# Tuning a minibinder against an Enterococcus fimbrial protein

Target sequence: MFLFYLVNVPPTPPAETKVPKVELTKTADKANAKVGEEITYTITAKNSGNGDWENGTITDKIPTEYVNLISGTTVVNGEKVEDNKVWKDNVLNVKQTIKAGESVTITFKVKTIKGAEGGKRLRMWQRQMIQTYHQLHQQKQKYL

Starting minibinder: DDYGDMSEKQKKRFIRKVLLSLDIKDPKERFAAFNKVVDGLPGKVKKQFLREKKEIEEDEEIKFFFTKDQILLMLALWLINVILAFSKGSKKSQ

Predicted structure:
């Protein structure tokens, strides 16, 4: 599970005050991956405001029930970074200044270790299990 | 002789035993009770069910997505369906 959101809530500014507006997206290069396959995640932070976003932090948490970080794969704006500079306890922390109108891109790779190889297959199996509970309940009503 | 067709009364008895086994709260006792019901099935029904049980228990995708208890529920429903299918030209109970 990951939730990243950084909100700059400006004070009621004078008309001359510049305000950053940072929006984050996270995408994966695969919707489905088998156990043992790699997934590349891309985080993009875009500042569409008229002020600089200074001393900002971009964070992301890896769901270690399903994936493991592949060491040495983290890239920030095209520059490879050492894991121990930006990762702690499976949480990404990248400190960034993003000038008005600019973006920062972070990529990293993970290896799938558990049946997260597609929300579609997980949902299919969950539906089948729900149907099993329902039908067994009906059988109990009929025979018990 | 253990391989004969099941009467409607026998089917009902076995289905009830399957369902009651699932209500046992302790997991080890629940699995043991279910397996005891299986062991008591007529040989034809038992043989068919055991073949399917092996295929399900060895399926890596099923084992990956489901707990052993969930697999037991799937097997129990499957067994009930096998029991119900073992009556060509079934008659309504009175």
């Amino acid at each position: 599970m990951f939730l990243f959101y950084l909100v700059n809530v400006p004070p009621t500014p004078p008309a001359e005050t510049k305000v950053p507006k940072v929006e984050l997206t996270k995408t994966a290069d695969k919707a489905n991956a088998k156990v043992g396959e790699e997934i590349t995640y891309t985080i993009t932070a875009k500042n569409s405001g008229n002020g600089d976003w200074e001393n900002g932090t971009i964070t992301d948490k890896i769901p270690t029930e399903y994936v493991n970080l592949i060491s040495g794969t983290t890239v920030v704006n095209g520059e490879k970074v050492e894991d121990n500079k930006v990762w702690k306890d499976n949480v990404l922390n990248v400190k960034q200044t993003i000038k008005a109108g600019e973006s920062v891109t972070i990529t990293f790779k993970v290896k799938t270790i558990k049946g997260a190889e597609g929300g579609k297959r997980l949902r299919m199996w969950q539906r089948q299990m729900i149907q099993t509970y329902h039908q067994l309940h009906q059988q109990k009503q009929k025979y018990l | 002789d253990d391989y004969g067709d099941m009467s409607e009364k026998q089917k009902k008895r076995f289905i009830r035993k399957v369902l009651l086994s699932l209500d046992i709260k302790d997991p080890k006792e629940r699995f043991a009770a279910f397996n005891k019901v299986v062991d008591g099935l007529p040989g034809k029904v038992k043989k068919q069910f055991l073949r399917e049980k092996k295929e399900i228990e060895e399926d890596e995708e099923i084992k990956f997505f489901f707990t052993k208890d969930q697999i037991l529920l799937m097997l129990a429903l499957w067994l009930i369906n096998v029991i119900l299918a073992f009556s060509k030209g079934s008659k309504k109970s009175q």

The target is an isopeptide-forming domain-containing fimbrial protein from Enterococcus, possibly just one domain of it. The site combined a helical stretch near its C-terminus with neighboring strands and loops. Every structure and outcome here was computed, and none was confirmed by experiment.

The 94-residue starting binder had no reliable docking position. Each step altered the current lead, the best design up to that point, and was judged against it.

## Step 1: p.Ile15Phe/p.Leu19Tyr/p.Phe64Trp

Binder residues Ile15 and Leu19 in helix 1 and Phe64 in helix 4, none with an assignable contact, became larger aromatics. Binding with this trio was predicted to worsen. The binder still had no settled placement, and no single change could be blamed.

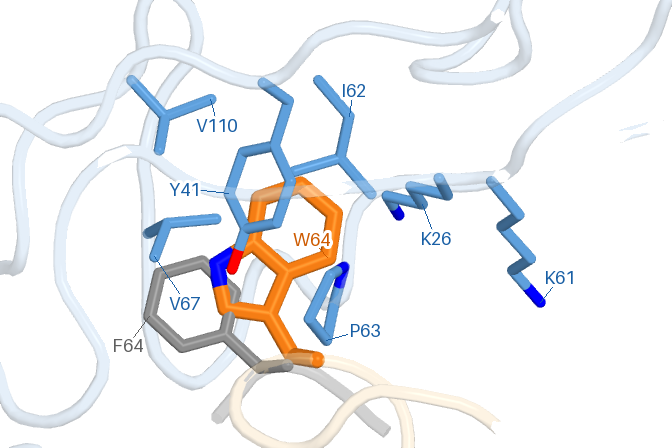
The p.Phe64Trp change near target Tyr41, Ile62 and Pro63, with the old binder overlaid on the new pose and, as in all close-ups, the old side chain gray, the new one orange and target residues blue. The close-ups each come from a single predicted structure, whose polar contacts are dashed; the description keeps to bonds found in a majority of the models.

## Step 2: p.Leu19Gly/p.Phe66Arg/p.Leu73Asp

Three hydrophobic binder residues without known partners were replaced: Leu19, the loop residue Phe66, and Leu73 in helix 5. What the changes did, basically, was reduce predicted binding. Docking stayed uncertain, though losing so much nonpolar surface may have hurt.

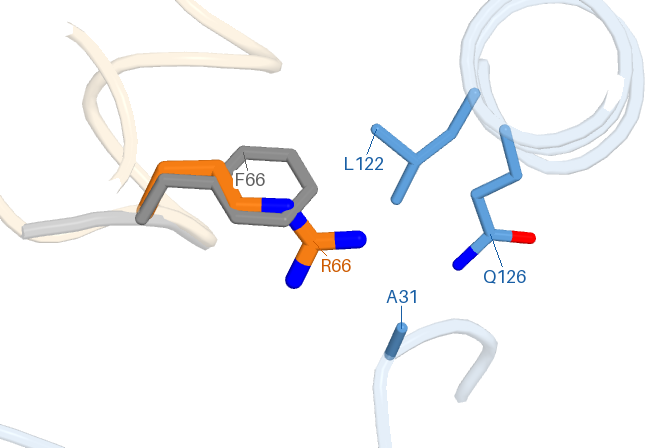
The p.Phe66Arg change near target Leu122 and Gln126, with the old binder overlaid.

## Step 3: p.Leu19Arg

The binder's Leu19, still without a defined partner, was swapped on its own for a long, positively charged arginine. This made predicted binding weaker. No trustworthy pose emerged to explain why.

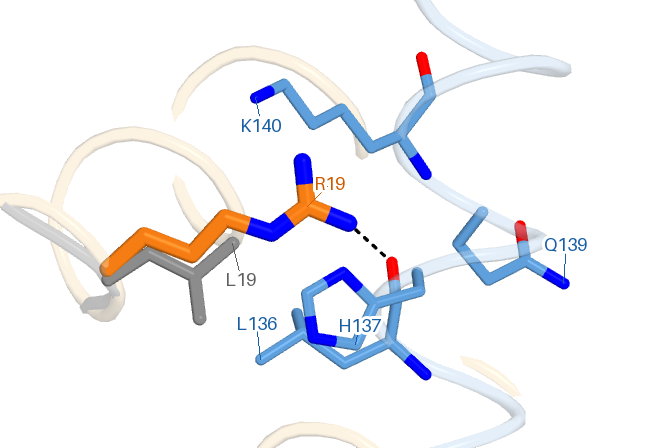
The p.Leu19Arg change near target Leu136, Gln139 and Lys140, with the old binder overlaid.

## Step 4: p.Leu19Lys

The same binder leucine became lysine, a slimmer cation. The predicted outcome for binding was a decline. Docking again went unresolved, but the two single changes together suggested that positive charge was a poor substitute for leucine here.

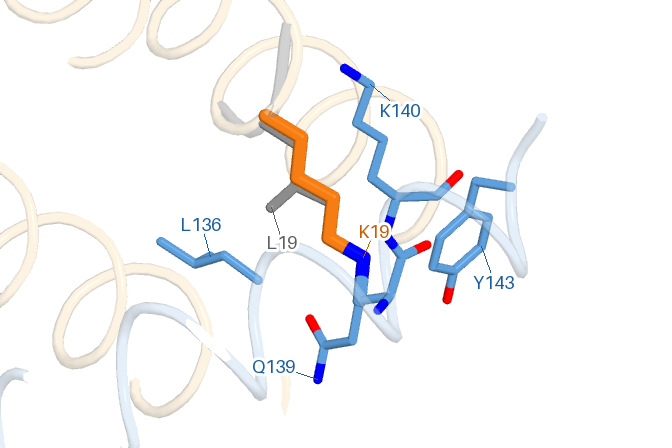
The p.Leu19Lys change near target Leu136, Lys140 and Tyr143, with the old binder overlaid.

## Step 5: p.Leu77Asn

Leu77, in binder helix 5, had no established contact and became a small polar amide. Binding with p.Leu77Asn was predicted to improve, and this design became the current lead.

A credible pose now appeared. Asn77 rested against target Thr132, Gln135 and Leu136 and hydrogen-bonded to Gln135. Unlike leucine, an amide can make directional bonds, which may have helped fix the binder's position along this partly polar helix.

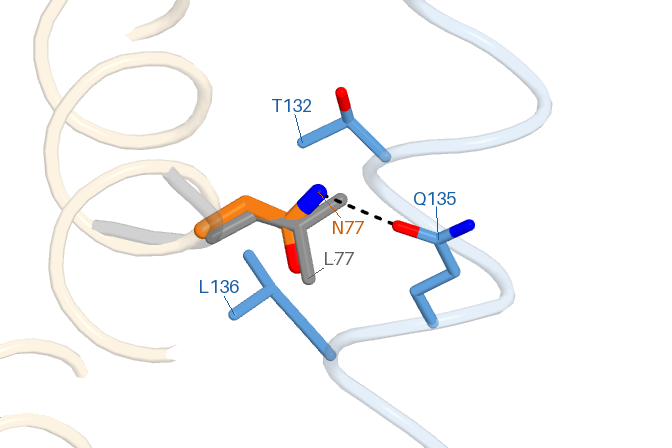
The p.Leu77Asn change beside target Thr132, Gln135 and Leu136, with the old binder overlaid.

## Step 6: p.Met74Gln

Met74, also in binder helix 5, lay against target Trp125 and Met129. Glutamine made predicted binding essentially no different, so the lead stayed.

Gln74 kept both contacts and added a hydrogen bond to Thr132. The pose shifted, bringing new contacts elsewhere but separating binder Leu73 from target Met129. The gains and losses may have canceled.

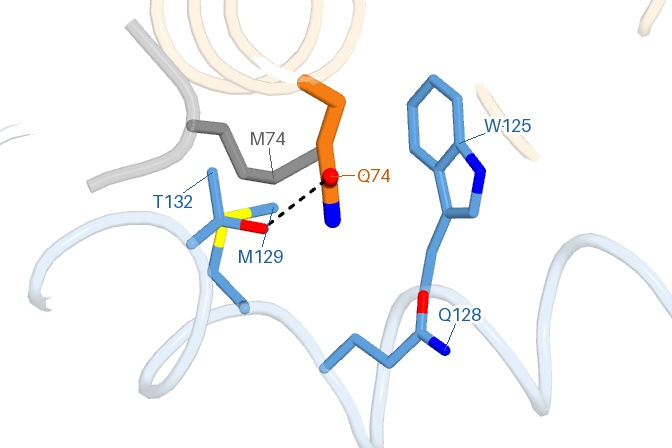
The p.Met74Gln change beside target Trp125, Met129 and Thr132.

## Step 7: p.Lys25Pro

Lys25, in the loop after binder helix 1, had no lasting contact with the target. What proline did was boost predicted binding, and it joined Asn77 in the lead.

Pro25 nestled against target Val19 and Pro20 and made a backbone-to-backbone hydrogen bond with Val22. As the pose moved, binder Leu19 reached target Tyr143, Asp23 paired with target Lys21, and Asp26 hydrogen-bonded to target Trp53, while binder Phe64 lost some packing. Proline restricts the backbone and may have held the loop in a shape that suited this surface.

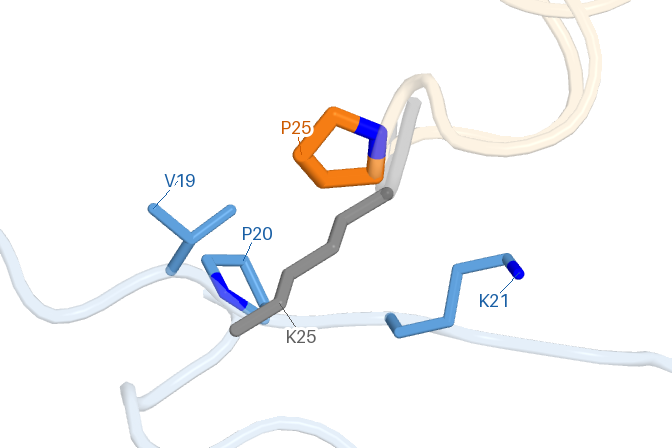
The p.Lys25Pro change beside target Val19, Pro20 and Lys21, with the old binder overlaid.

## Step 8: p.Glu61Gln

Glu61, in binder helix 4, touched target Tyr66 and formed a salt bridge with Arg121. Predicted binding was about the same with neutral glutamine, which was not kept. Gln61 still met Tyr66 and hydrogen-bonded to Arg121, suggesting that the charge was dispensable.

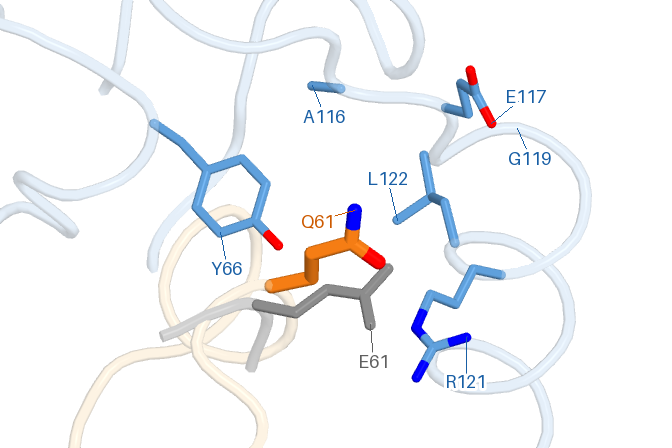
The p.Glu61Gln change beside target Tyr66 and Arg121.

## Step 9: p.Leu19Ala

In the lead, binder Leu19 sat among target Gln139, Lys140, Tyr143 and Leu144. Trimming it to alanine made predicted binding much weaker.

The binder no longer docked convincingly at all. Leucine probably supplied a well-sized hydrophobic anchor that a methyl group could not replace. That reading also fitted the earlier setbacks with charged residues and, less directly, the combinations containing glycine or tyrosine.

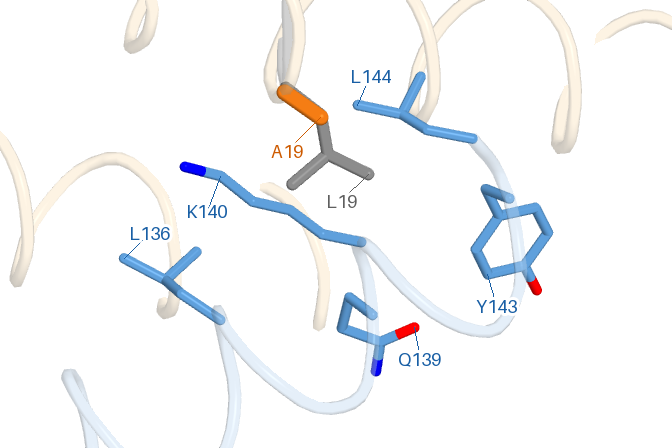
The p.Leu19Ala change near target Gln139, Lys140, Tyr143 and Leu144, with the variant overlaid on the earlier pose.

## Step 10: p.Asp23Ile

Asp23, in binder helix 1, formed salt bridges with target Lys21 and Lys140. With isoleucine there, the predicted outcome for binding was a decline.

Ile23 touched only target Leu3, and binder Asp59 lost its salt bridge to target Arg121. A hydrocarbon side chain cannot balance nearby lysines, the likely reason aspartate was preferred.

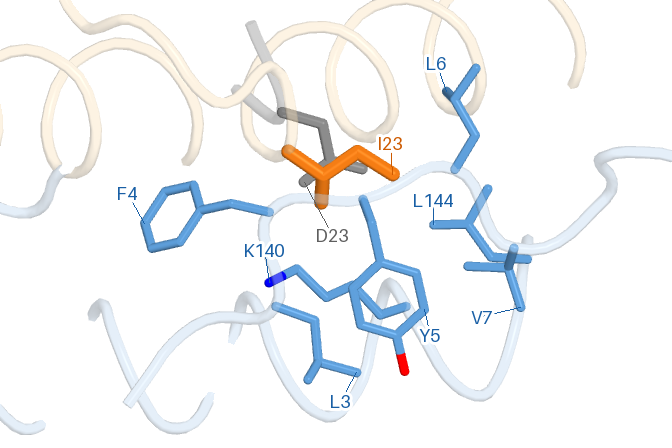
The p.Asp23Ile change with target Leu3, Lys140 and Leu144.

## Step 11: p.Leu84Glu

Leu84, late in binder helix 5, only grazed target Gln139 and Tyr143. Binding with p.Leu84Glu was predicted to hold, leaving the lead in place.

Glu84 gained a salt bridge to Lys142 and a hydrogen bond to Tyr143, while the bridge between binder Asp59 and target Arg121 disappeared. Polar bonds at an interface's edge compete with water, which may have limited their value.

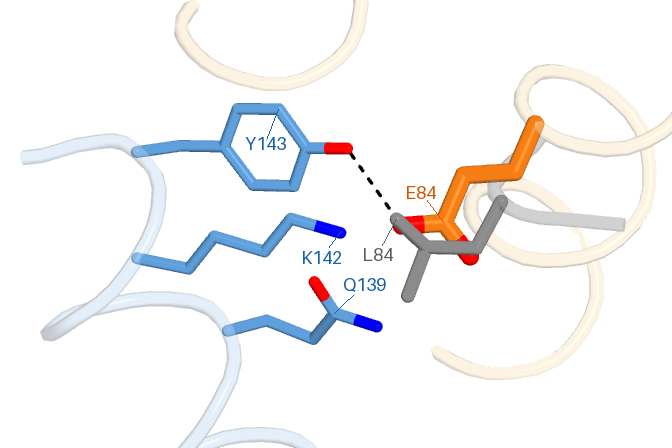
The p.Leu84Glu change beside target Gln139, Lys142 and Tyr143.

## Step 12: p.Gln70Glu

Gln70, in binder helix 5, contacted target Thr25 and Met129 and hydrogen-bonded to the backbone of Lys26. What glutamate did, basically, was reduce predicted binding.

Of those partners, Glu70 kept only Met129, and binder residues 19, 23 and 25 also lost contacts. Glutamate has nearly the same shape as glutamine but adds a charge and lacks its side-chain hydrogen-bond donor, and either difference could have been costly.

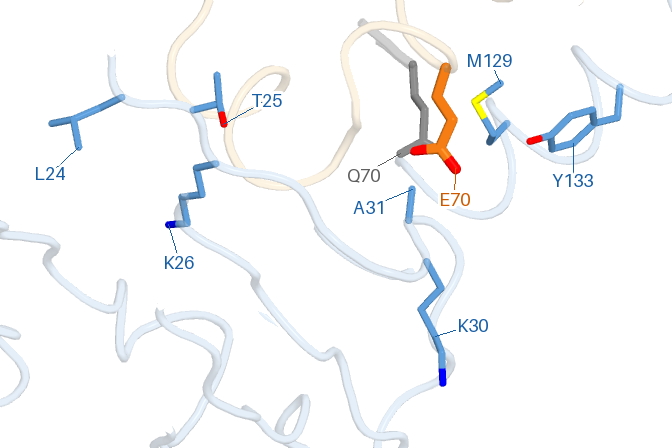
The p.Gln70Glu change with target Thr25, Lys26 and Met129.

## Step 13: p.Glu61Tyr

The binder's Glu61, partner to target Tyr66 and Arg121, became a bulky aromatic. This made predicted binding little different, and glutamate stayed.

Tyr61 lay against Ala116, Gly118 and Arg121 and hydrogen-bonded to the backbone of Glu117, while the binder's neighboring Glu60 lost contacts. With acid, amide and aromatic performing alike, this position appeared permissive.

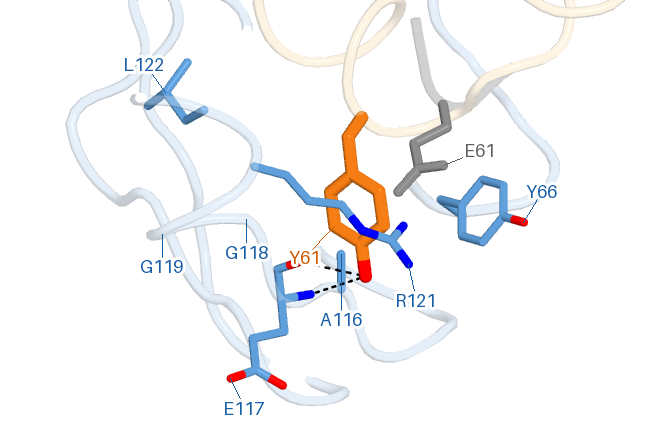
The p.Glu61Tyr change with target Tyr66, Ala116, Glu117, Gly118 and Arg121.

## Step 14: p.Arg30Gln

Arg30, in binder helix 2, hydrogen-bonded to the backbone of target Val22. The shorter glutamine brought a decline in predicted binding.

Gln30 found no consistent partner, and the pose shifted, pulling binder Pro25 away from target Val19 and Pro20. Arginine's reach may have steadied that part of the lead's interface.

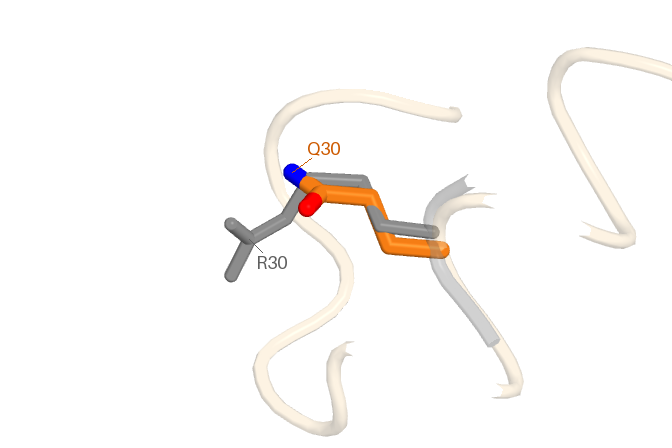
The p.Arg30Gln change, with the old binder overlaid and no target residue close enough to draw.

## Step 15: p.Gly40Ser/p.Val45Ala/p.Phe64Lys

Gly40 in binder helix 2 and Val45 in helix 3 had no persistent target contacts. Phe64 leaned on target Ile39, Pro63 and Tyr66, and its backbone hydrogen-bonded to Tyr41. Binding with the three changes was predicted to improve greatly, and all entered the lead.

Ser40 and Ala45 remained off the interface, while Lys64 formed a salt bridge with target Glu65. The pose shifted: binder Pro25 left target Val19 and Pro20, and Asp23 traded its Lys21 salt bridge for packing against Pro20 and Lys21 and a hydrogen bond to the Val22 backbone. This step alone could not apportion the credit.

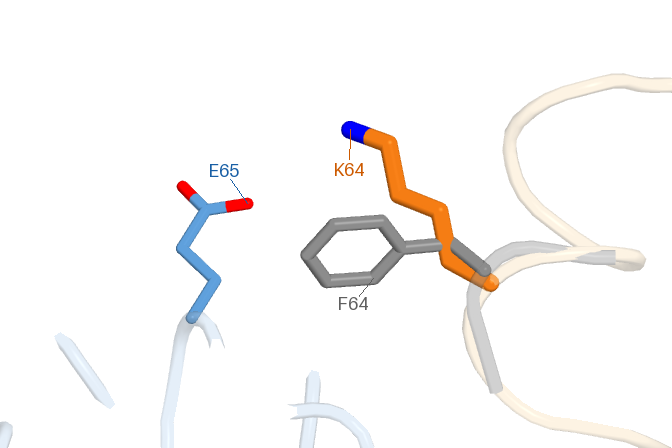
The p.Phe64Lys change beside target Glu65, with the old binder overlaid.

## Step 16: p.Lys64Phe

The binder's Lys64, paired with target Glu65, went back to phenylalanine while Ser40 and Ala45 stayed. What this did was sharply reduce predicted binding.

Phe64 settled against target Ile39, Tyr41, Pro63, Tyr66 and Ala116, and the earlier contacts of binder Asp23 and Pro25 returned. The reversal showed that the predicted gain depended on Lys64. Despite its extensive local packing, phenylalanine seemed to draw the whole binder into a less favorable pose.

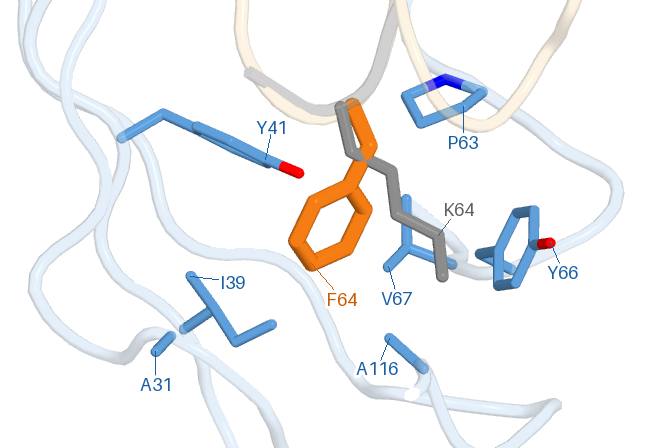
The p.Lys64Phe change with target Ile39, Tyr41, Pro63 and Tyr66, with the old binder overlaid.

## Step 17: p.Met74Phe

In the current lead, binder Met74 only brushed target Trp125, Gln128, Met129 and Thr132. Phenylalanine made no real difference to predicted binding and was not adopted. It sat more firmly against the last three, but like glutamine before it, it apparently added contact where little was needed.

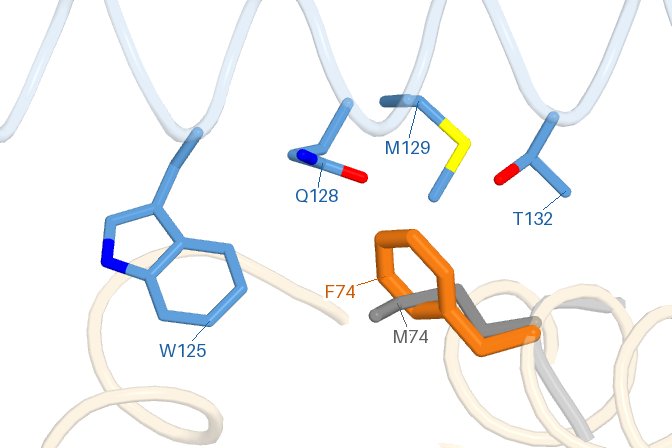
The p.Met74Phe change beside target Trp125, Gln128, Met129 and Thr132.

## Step 18: p.Pro27Ser

Pro27, in binder helix 2, had a faint contact with target Thr57. With serine, the predicted outcome for binding was essentially no change, and proline stayed. Ser27 had no regular partner, so the lost contact had probably mattered little.

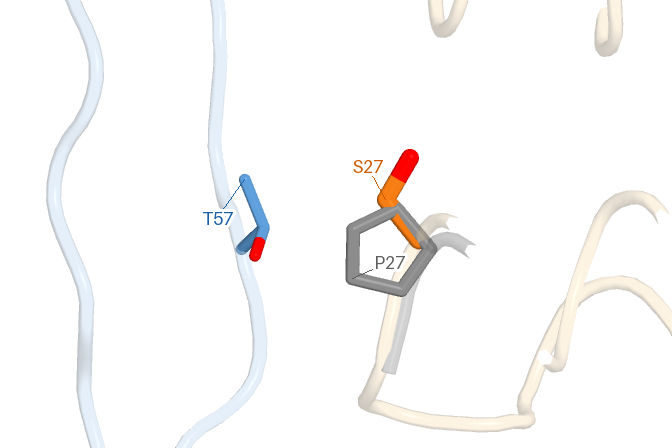
The p.Pro27Ser change near target Thr57.

## Step 19: p.Pro27His

The same binder proline, just within reach of target Thr57, became histidine. Binding was predicted to hold, and the lead was unchanged. His27 also merely skimmed Thr57, suggesting that the position was too peripheral for side-chain identity to matter much.

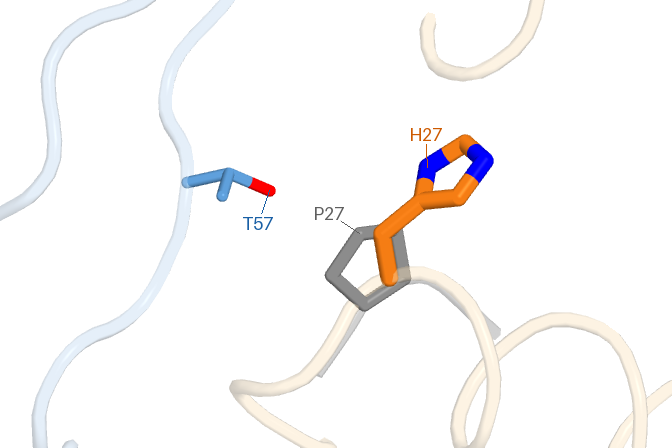
The p.Pro27His change near target Thr57.

## The resulting design

The best design came from step 15 and carried p.Lys25Pro/p.Gly40Ser/p.Val45Ala/p.Phe64Lys/p.Leu77Asn. It had a confidently modelled interface and far better predicted binding than the start.

Final sequence: DDYGDMSEKQKKRFIRKVLLSLDIPDPKERFAAFNKVVDSLPGKAKKQFLREKKEIEEDEEIKKFFTKDQILLMLANWLINVILAFSKGSKKSQ

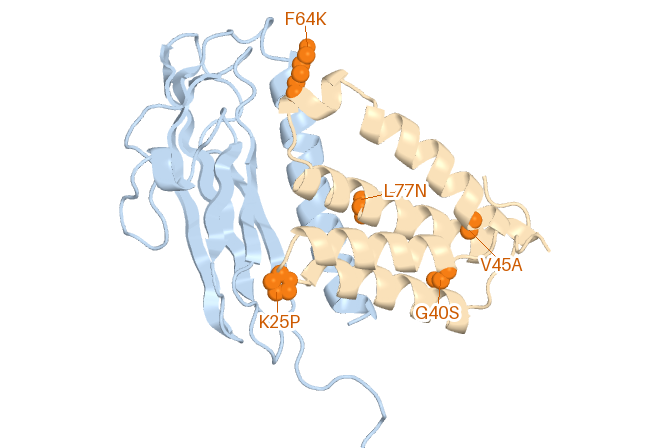
The whole final complex, with the target pale blue, the binder pale orange and side chains that differ from the start as orange spheres.

## What this target wants from a binder

Along the target's helical stretch, the predictions favored hydrophobic packing with well-placed amides. Binder Leu19 was the clearest anchor, set among target Gln139, Lys140, Tyr143 and Leu144, and Asn77 supplied a hydrogen bond to Gln135. Glutamine was preferred to glutamate at binder position 70, where it ultimately bonded to target Asp60 and Tyr133. Binder Phe65, Phe66 and Leu73 together covered target Trp125, Met129, Tyr133 and Leu136, though none was tested alone.

Around the target's loops, the predictions favored lysine at binder position 64 opposite Glu65, aspartate at 23 opposite Lys140, and proline at 25, which ended up against Trp53 and Glu54. Binder Arg30 also looked worth keeping, though it was tested only in an earlier pose.

The changes to avoid, by these predictions, were a small or positively charged residue at binder position 19, a hydrophobe at 23, an acid at 70 and phenylalanine at 64. Positions 27, 61, 74 and 84 tolerated the replacements tried, and extra contacts there brought no predicted gain.